Biochemist: The target is NADH dehydrogenase [ubiquinone] 1 beta subcomplex subunit 7 from Hydra vulgaris.

Target sequence: MNPPSFLPDEPPRKMVLSQKEMMDAEIPLKFRDYCAHLYIPLRKCRIETKMMPWACKHEKHEWEECEVADYYRRMRDKHRENLKKQAENKAGQV

Starting binder: GSLSAIRFMEDFLDFMRRYPYAVDAAEAAYRAGDRALARRILRALFKRFLRENGLDYEDYEEDFDAFYGN

Predicted starting complex, target first:
């Protein structure tokens, strides 16, 4: 499906966890994102279940679902920025 | 514990997604109470994971034992 030629603004997102909460939980920097609140119970479950590969399916699903939603939001934000650049370039053409 | 060991073992968990039959066999052994067989299957996968990354088992045996060695 082609990307839309118009994409309305979306409200700013707020981090669910504070910087202190993420630091206290020792979340790796790459996972300090809008889904960090779901990563914490996944890691806790993995430690409690001794990293068994068949464990923590619910926690993994919840975290992955959030990461997918975050990815699509980032794609929409990038597309929105590209449309702004195209409009600015057209306005500057003489 | 160790944040780097946890991260490393999470990479191993991701590697094992490629071997669902072996993981199913380890789970079945574990649920049947044959912890030694389950651990043996997981160790074989861990050695393969290490080999693919150019790493030696003797350097990472303690990480394996920390989670699976009971």
């Amino acid at each position: 499906m082609n990307p839309p030629s118009f994409l309305p603004d979306e409200p700013p997102r707020k981090m669910v966890l504070s910087q202190k909460e993420m630091m206290d939980a020792e979340i790796p920097l790459k996972f300090r994102d809008y889904c960090a609140h779901l990563y914490i119970p996944l890691r806790k479950c993995r430690i409690e279940t001794k990293m068994m590969p068949w464990a923590c399916k619910h926690e993994k699903h919840e975290w992955e679902e959030c990461e997918v939603a975050d990815y699509y939001r980032r794609m929409r934000d990038k597309h929105r920025e590209n449309l702004k650049k195209q409009a600015e370039n057209k306005a500057g053409q003489v | 514990g160790s944040l780097s060991a946890i991260r490393f073992m999470e990479d191993f968990l991701d590697f094992m997604r490629r071997y669902p039959y072996a993981v199913d066999a380890a789970e079945a052994a574990y649920r049947a109470g044959d912890r030694a067989l389950a651990r043996r299957i997981l160790r074989a996968l861990f050695k393969r994971f290490l080999r693919e990354n150019g790493l030696d088992y003797e350097d990472y045996e303690e990480d394996f034992d920390a989670f699976y060695g009971n």

Structural biologist: Every structure and binding effect here is computed, not measured.

Biochemist: The first mutant carries Arg17→Glu and Tyr30→His. Binder Arg17 pairs with target Glu64 but sits near Lys60, while binder Tyr30 rests on target Trp54. What happens?

Structural biologist: The predicted effect is positive, so this becomes the template. Glu17 pairs with Lys60, though it lies near Glu64, and His30 keeps the Trp54 contact. Binder Glu10 loses its salt bridge to target Arg46. Reversing the charge may help, but either substitution could be responsible.

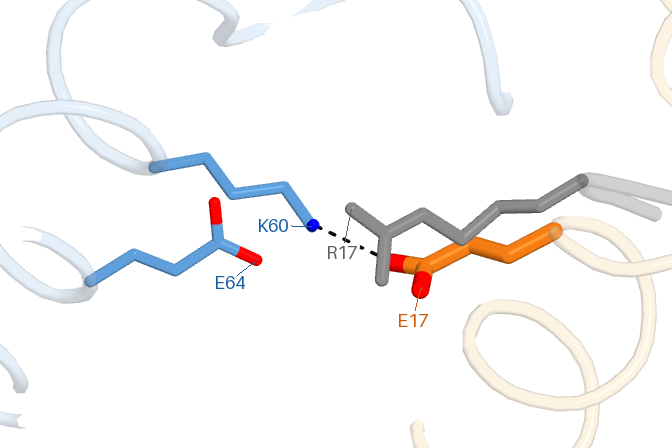
Arg17→Glu beside target Lys60 and Glu64, with the old side chain gray, the new one orange and target residues blue. Throughout, dashed lines are the polar contacts of just the one model drawn; a bond that most other predictions lack is treated as absent in the text.

Biochemist: What about Arg7→Asp with Phe67→Lys? Arg7 grazes target Pro28 and Arg43; Phe67, in helix 4, lies against target Lys50 and Met51.

Structural biologist: The predicted effect is negative. Both new residues make only glancing contact, and binder Ile6 leaves target Ile47 and Met51. Lost hydrophobic packing is a plausible cause.

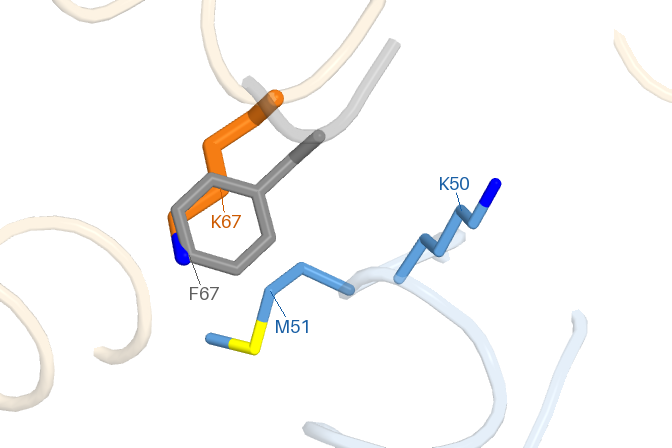
Phe67→Lys with target Lys50 and Met51.

Biochemist: Take Leu3→Ala, Arg7→Lys and Glu10→Ile, all in helix 1. Leu3 touches target Glu26, Arg7 is peripheral, and Glu10 hydrogen-bonds to target Tyr39 and pairs with Arg43.

Structural biologist: Together they have a strongly negative predicted effect. Ala3 loses contact and Lys7 merely brushes target Pro28. Ile10 reaches target Met51 but cannot supply glutamate's polar interactions, which probably matters.

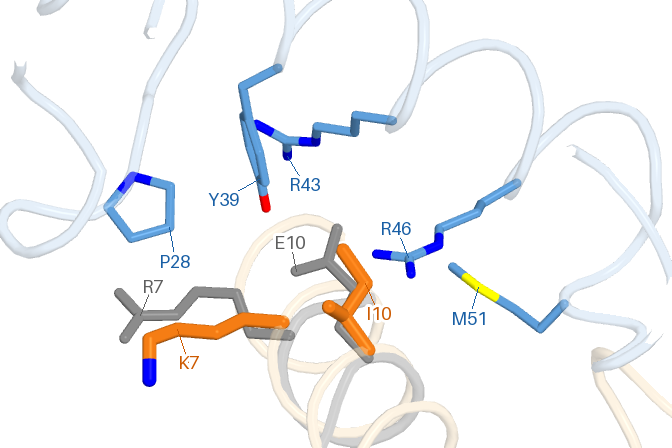
Glu10→Ile and Arg7→Lys near target Pro28, Tyr39, Arg43, Arg46 and Met51.

Biochemist: And Leu13→Tyr, Glu27→Trp and Phe67→Glu? Leu13 nestles against target Arg46, Met51 and Pro53, Glu27 against target Trp54, and Phe67 against target Lys50 and Met51.

Structural biologist: The predicted effect is strongly negative, and no reliable complex emerges. Crowding at 13 or charge at 67 could contribute, but there are no contacts to judge by.

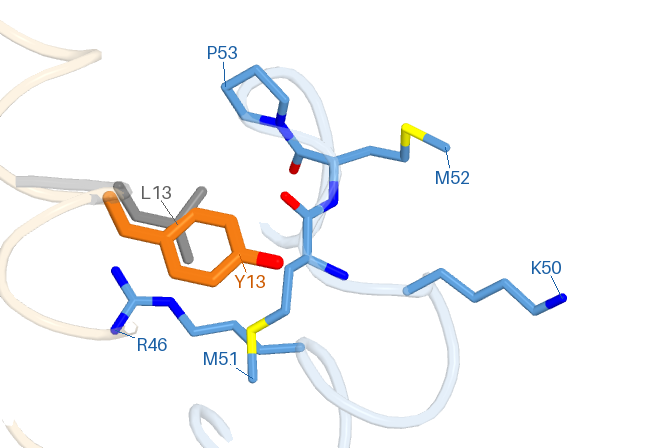
Leu13→Tyr overlaid on the template's pose, with target Arg46, Met51 and Pro53.

Biochemist: How about Ile6→Leu, Arg7→Lys and Tyr68→Phe? Ile6 contacts target Arg43, Ile47 and Met51, and Arg7 skims the surface. Tyr68 covers target Met51 and Met52 and hydrogen-bonds to the Met51 backbone.

Structural biologist: Conservative as they are, their predicted effect is strongly negative. Leu6 misses Ile47, Lys7 approaches the like-charged target Lys30, and Phe68 lacks the hydroxyl for that hydrogen bond. Each could cost something.

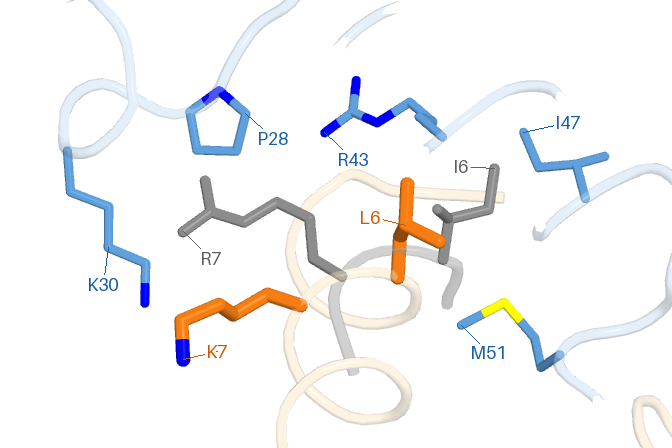
Ile6→Leu and Arg7→Lys near target Lys30, Arg43, Ile47 and Met51.

Biochemist: Suppose we combine Leu13→Phe with Val23→Ile, in helix 2. Both original residues touch target Pro53.

Structural biologist: That gives a strongly negative predicted effect. Ile23 retains Pro53 and Phe13 additionally reaches target Met52, but binder Leu3, Ile6 and Phe67 lose contacts. The bigger ring may displace its neighbors.

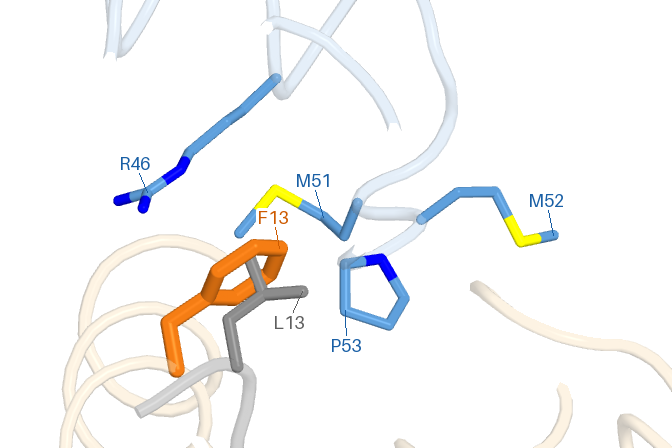
Leu13→Phe among target Arg46, Met51, Met52 and Pro53.

Biochemist: What if Leu13→Phe accompanies Asn70→Gln instead? Asn70, at the binder's end, has no stable contact.

Structural biologist: Again the predicted effect is strongly negative. Gln70 only grazes target Lys50, and binder Ile6 once more loses target Met51. The shared phenylalanine is the likely culprit.

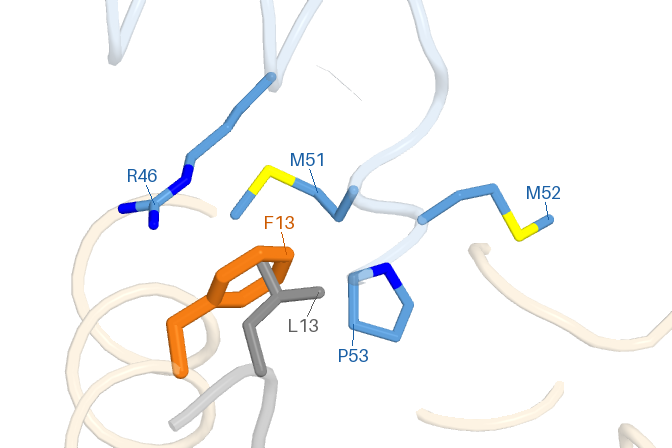
Leu13→Phe beside target Arg46, Met51, Met52 and Pro53.

Biochemist: Consider Glu10→Gln and His30→Asn. Glu10 engages target Tyr39 and Arg43, and His30 leans on target Trp54.

Structural biologist: Their predicted effect is negative. Gln10 hydrogen-bonds to target Tyr39 and Arg46, and Asn30 still meets Trp54. A neutral amide cannot form a salt bridge, which may explain it, although losing the histidine ring could also count.

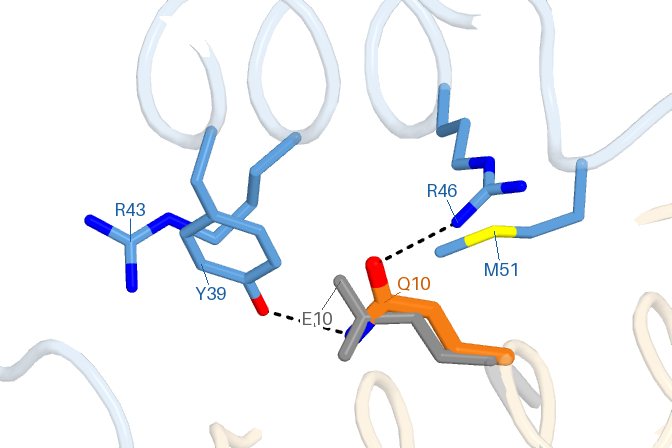
Glu10→Gln with target Tyr39, Arg43, Arg46 and Met51.

Biochemist: How does Leu13→Asp with Ala26→Phe fare? Leu13 sits on target Arg46, Met51 and Pro53; Ala26 just reaches target Trp54.

Structural biologist: The predicted effect is strongly negative, with no dependable binding arrangement. Burying a carboxylate against methionine and proline would probably be costly, and Phe26 might be too large.

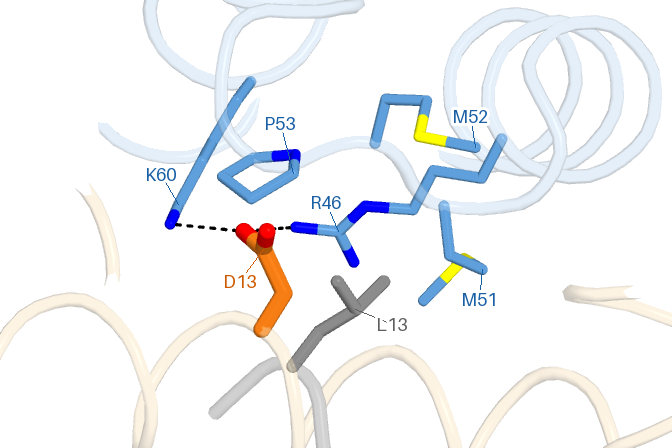
Leu13→Asp near target Arg46, Met51 and Pro53.

Biochemist: And Leu13→Gln at that same patch, with Glu27→Met where the binder meets target Trp54?

Structural biologist: This mutant also has a strongly negative predicted effect and cannot be placed with confidence. Even uncharged polarity may be unwelcome at 13, though Met27 is not tested separately.

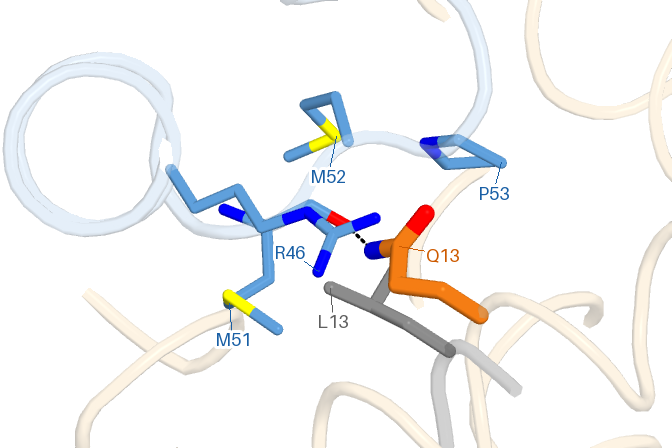
Leu13→Gln near target Arg46, Met51, Met52 and Pro53.

Biochemist: What of Gly1→Pro, Glu27→Arg and Asp65→Ala? Only Glu27 has a steady contact, with target Trp54.

Structural biologist: The predicted effect is positive, and all three enter the template. Arg27 lies on Trp54 despite the nearby target Lys57, while Pro1 and Ala65 stay off the interface. Binder Glu10 now pairs with target Arg46 instead of Arg43. Arginine can stack favorably on tryptophan, but alanine might also steady helix 4.

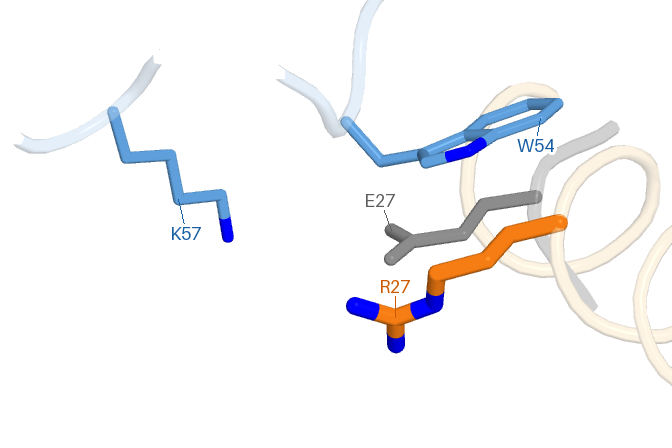
Glu27→Arg beside target Trp54 and Lys57.

Biochemist: Next come Glu10→Asn and Glu17→Ile. Glu10 holds target Tyr39 and Arg46, and Glu17 pairs with target Lys60.

Structural biologist: For this pair the predicted effect is strongly negative, and the pose is uncertain. Removing these acids probably leaves the target's basic residues short of partners.

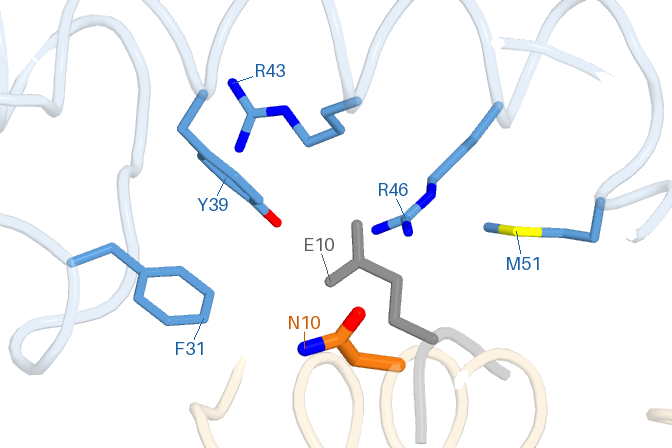
Glu10→Asn overlaid on the template's pose, with target Tyr39, Arg43 and Arg46.

Biochemist: What about Leu13→Val with Ala26→Leu? Leu13 spans target Arg46, Met51 and Pro53, while Ala26 skims target Trp54.

Structural biologist: The predicted effect is strongly negative. Val13 keeps Met51 and Pro53, and Leu26 presses on Pro53 and Trp54. Binder Leu42 loses Pro53 and binder Ile6 loses Met51, so the added bulk at 26 may disturb the fit.

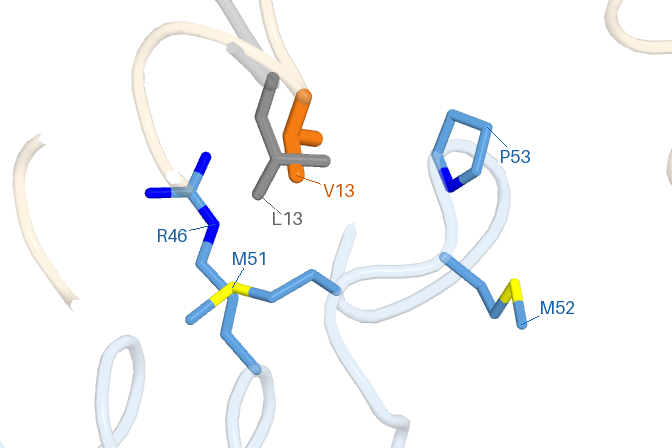
Leu13→Val with target Arg46, Met51, Met52 and Pro53.

Biochemist: Take Phe8→Leu, Asp24→Glu and Tyr60→Lys, at binder positions with no lasting target contact.

Structural biologist: Here the predicted effect is neutral, and the template stays. The replacements also remain off the interface, presumably explaining the tolerance. Binder Glu10 switches from target Arg46 to Arg43.

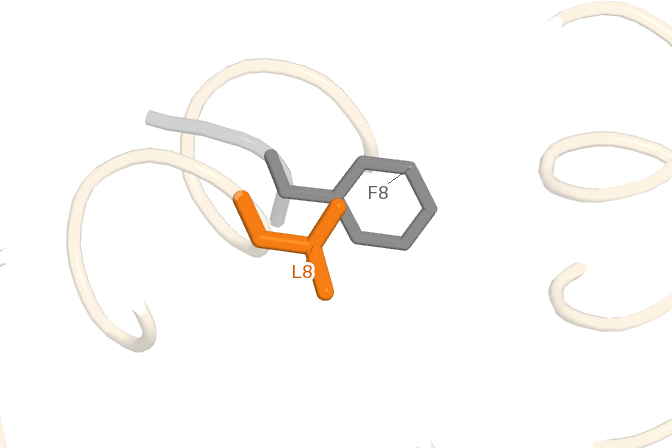
Phe8→Leu, with no target residue close enough to draw.

Biochemist: And Phe67→Trp with Tyr68→Phe? Phe67 lies on target Lys50 and Met51, and Tyr68 hydrogen-bonds to that methionine's backbone.

Structural biologist: They have a strongly negative predicted effect. Both rings keep their packing partners, but the hydrogen bond disappears, as in the earlier Phe68 mutant. That suggests the hydroxyl matters, though tryptophan's size may contribute.

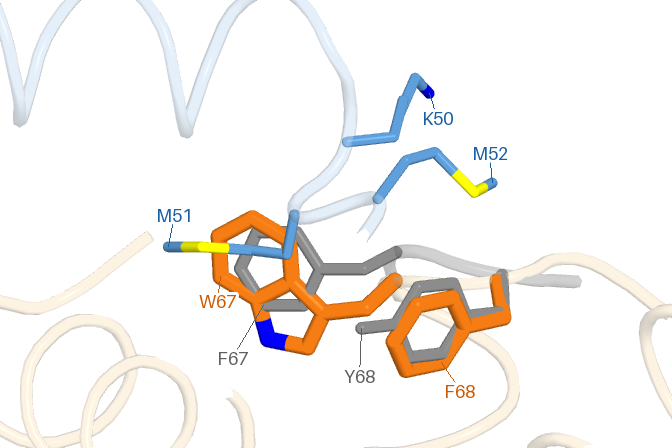
Phe67→Trp and Tyr68→Phe against target Lys50, Met51 and Met52.

Biochemist: Consider Leu3→Asn, Glu10→Arg and Asp14→Asn. Leu3 touches target Glu26, Glu10 engages target Tyr39 and Arg46, and Asp14 grazes target Lys60.

Structural biologist: The predicted effect is strongly negative. Arg10 ends up by target Phe31 and Lys30, Asn3 makes only faint contact, and Asn14 has none that holds. Positive charge at 10 probably suits this basic surface poorly.

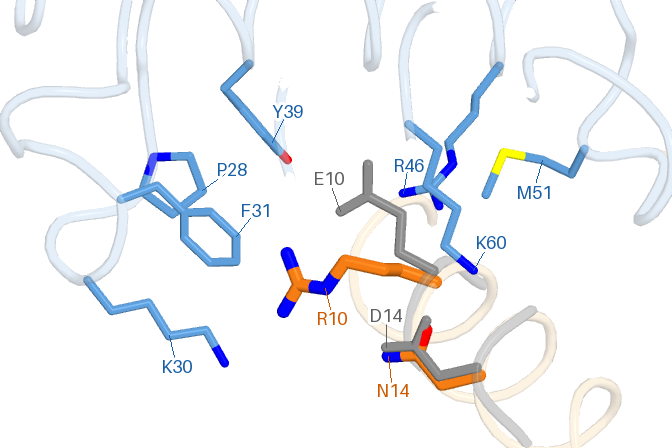
Glu10→Arg and Asp14→Asn near target Lys30, Phe31, Tyr39, Arg46 and Lys60.

Biochemist: How about Glu10→Gln, Met16→Asn and Tyr68→Phe? The original residues meet the target at Tyr39 and Arg46, at Pro53, and at Met51 and Met52, respectively.

Structural biologist: The combination has a strongly negative predicted effect and yields no trustworthy pose. Giving up a charge, a hydrophobic side chain and a hydroxyl together is probably too much.

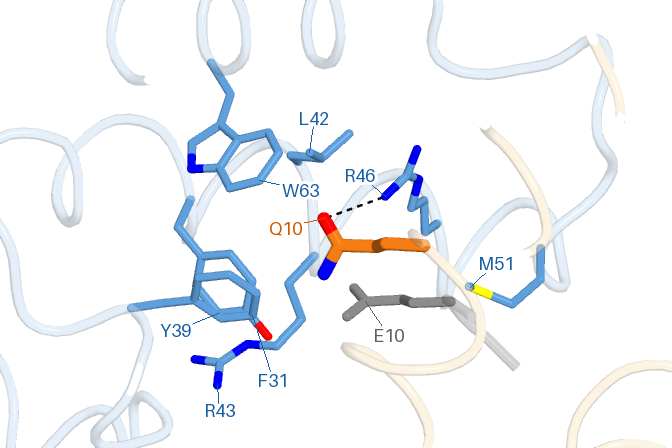
Glu10→Gln near target Tyr39, Arg43 and Arg46.

Biochemist: What happens with Asp11→Lys, Leu13→Val and Ala28→Arg? Only Leu13 steadily touches the target, at Arg46, Met51 and Pro53.

Structural biologist: The predicted effect is positive, and this becomes the template. Val13 touches just Met51, while binder Glu10 gains contact with Met51 and binder Asp14 pairs with Arg46. Lys11 and Arg28 stay off the interface. Valine may leave room for those acids, but the same gains appeared alongside Leu26, so they alone don't explain the result. The contrast casts suspicion on Leu26 without isolating valine's contribution.

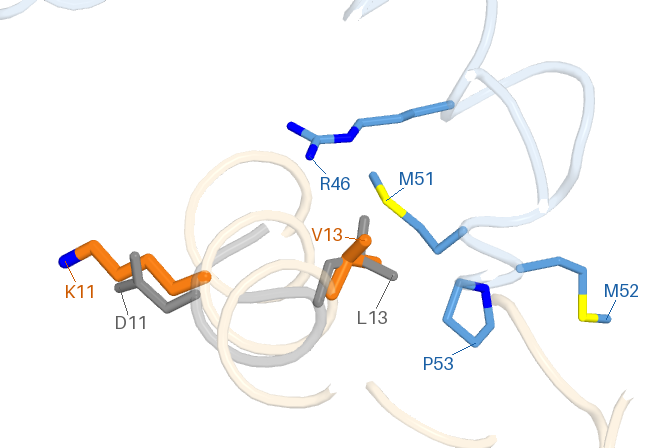
Leu13→Val and Asp11→Lys near target Arg46, Met51, Met52 and Pro53.

Biochemist: Which design is best overall?

Structural biologist: That last mutant, which has a confidently modelled interface and a strongly positive predicted effect relative to the start. It carries Gly1→Pro, Asp11→Lys, Leu13→Val, Arg17→Glu, Glu27→Arg, Ala28→Arg, Tyr30→His and Asp65→Ala.

Final binder: PSLSAIRFMEKFVDFMERYPYAVDAARRAHRAGDRALARRILRALFKRFLRENGLDYEDYEEDFAAFYGN

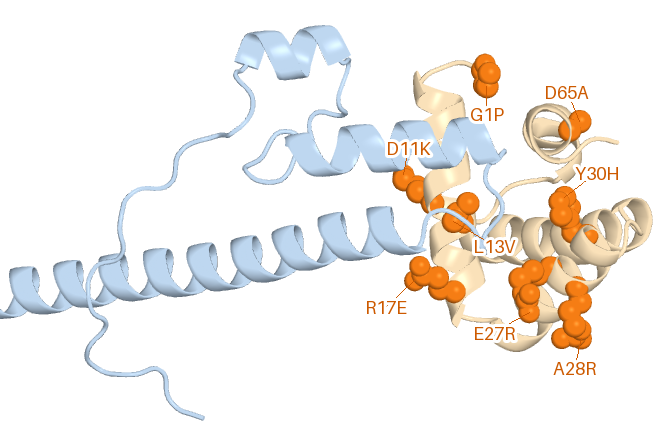
The final complex, with the target pale blue, the binder pale orange and side chains that differ from the start as orange spheres.

Biochemist: So what does this target want from a binder?

Structural biologist: The predictions favor hydrophobic cover for the target loop from Lys50 to Trp54. Binder Ile6, Met9, Val13, Phe67 and Tyr68 surround target Met51, with the tyrosine hydrogen-bonding to its backbone. Binder Met16, Val23 and Leu42 cover target Pro53, and binder Arg27 and His30 meet target Trp54.

They also favor acids along helix 1: binder Glu10 for target Tyr39 and Arg46, Asp14 for target Arg46 and Lys60, and Glu17 for target Lys60.

Since substitutions always come in groups, the cautions are inferences. Keep position 13 modest in size and aliphatic, avoiding aromatic or polar side chains. Avoid bulk at 26, charge at 67, and the loss of either Glu10's carboxylate or Tyr68's hydroxyl.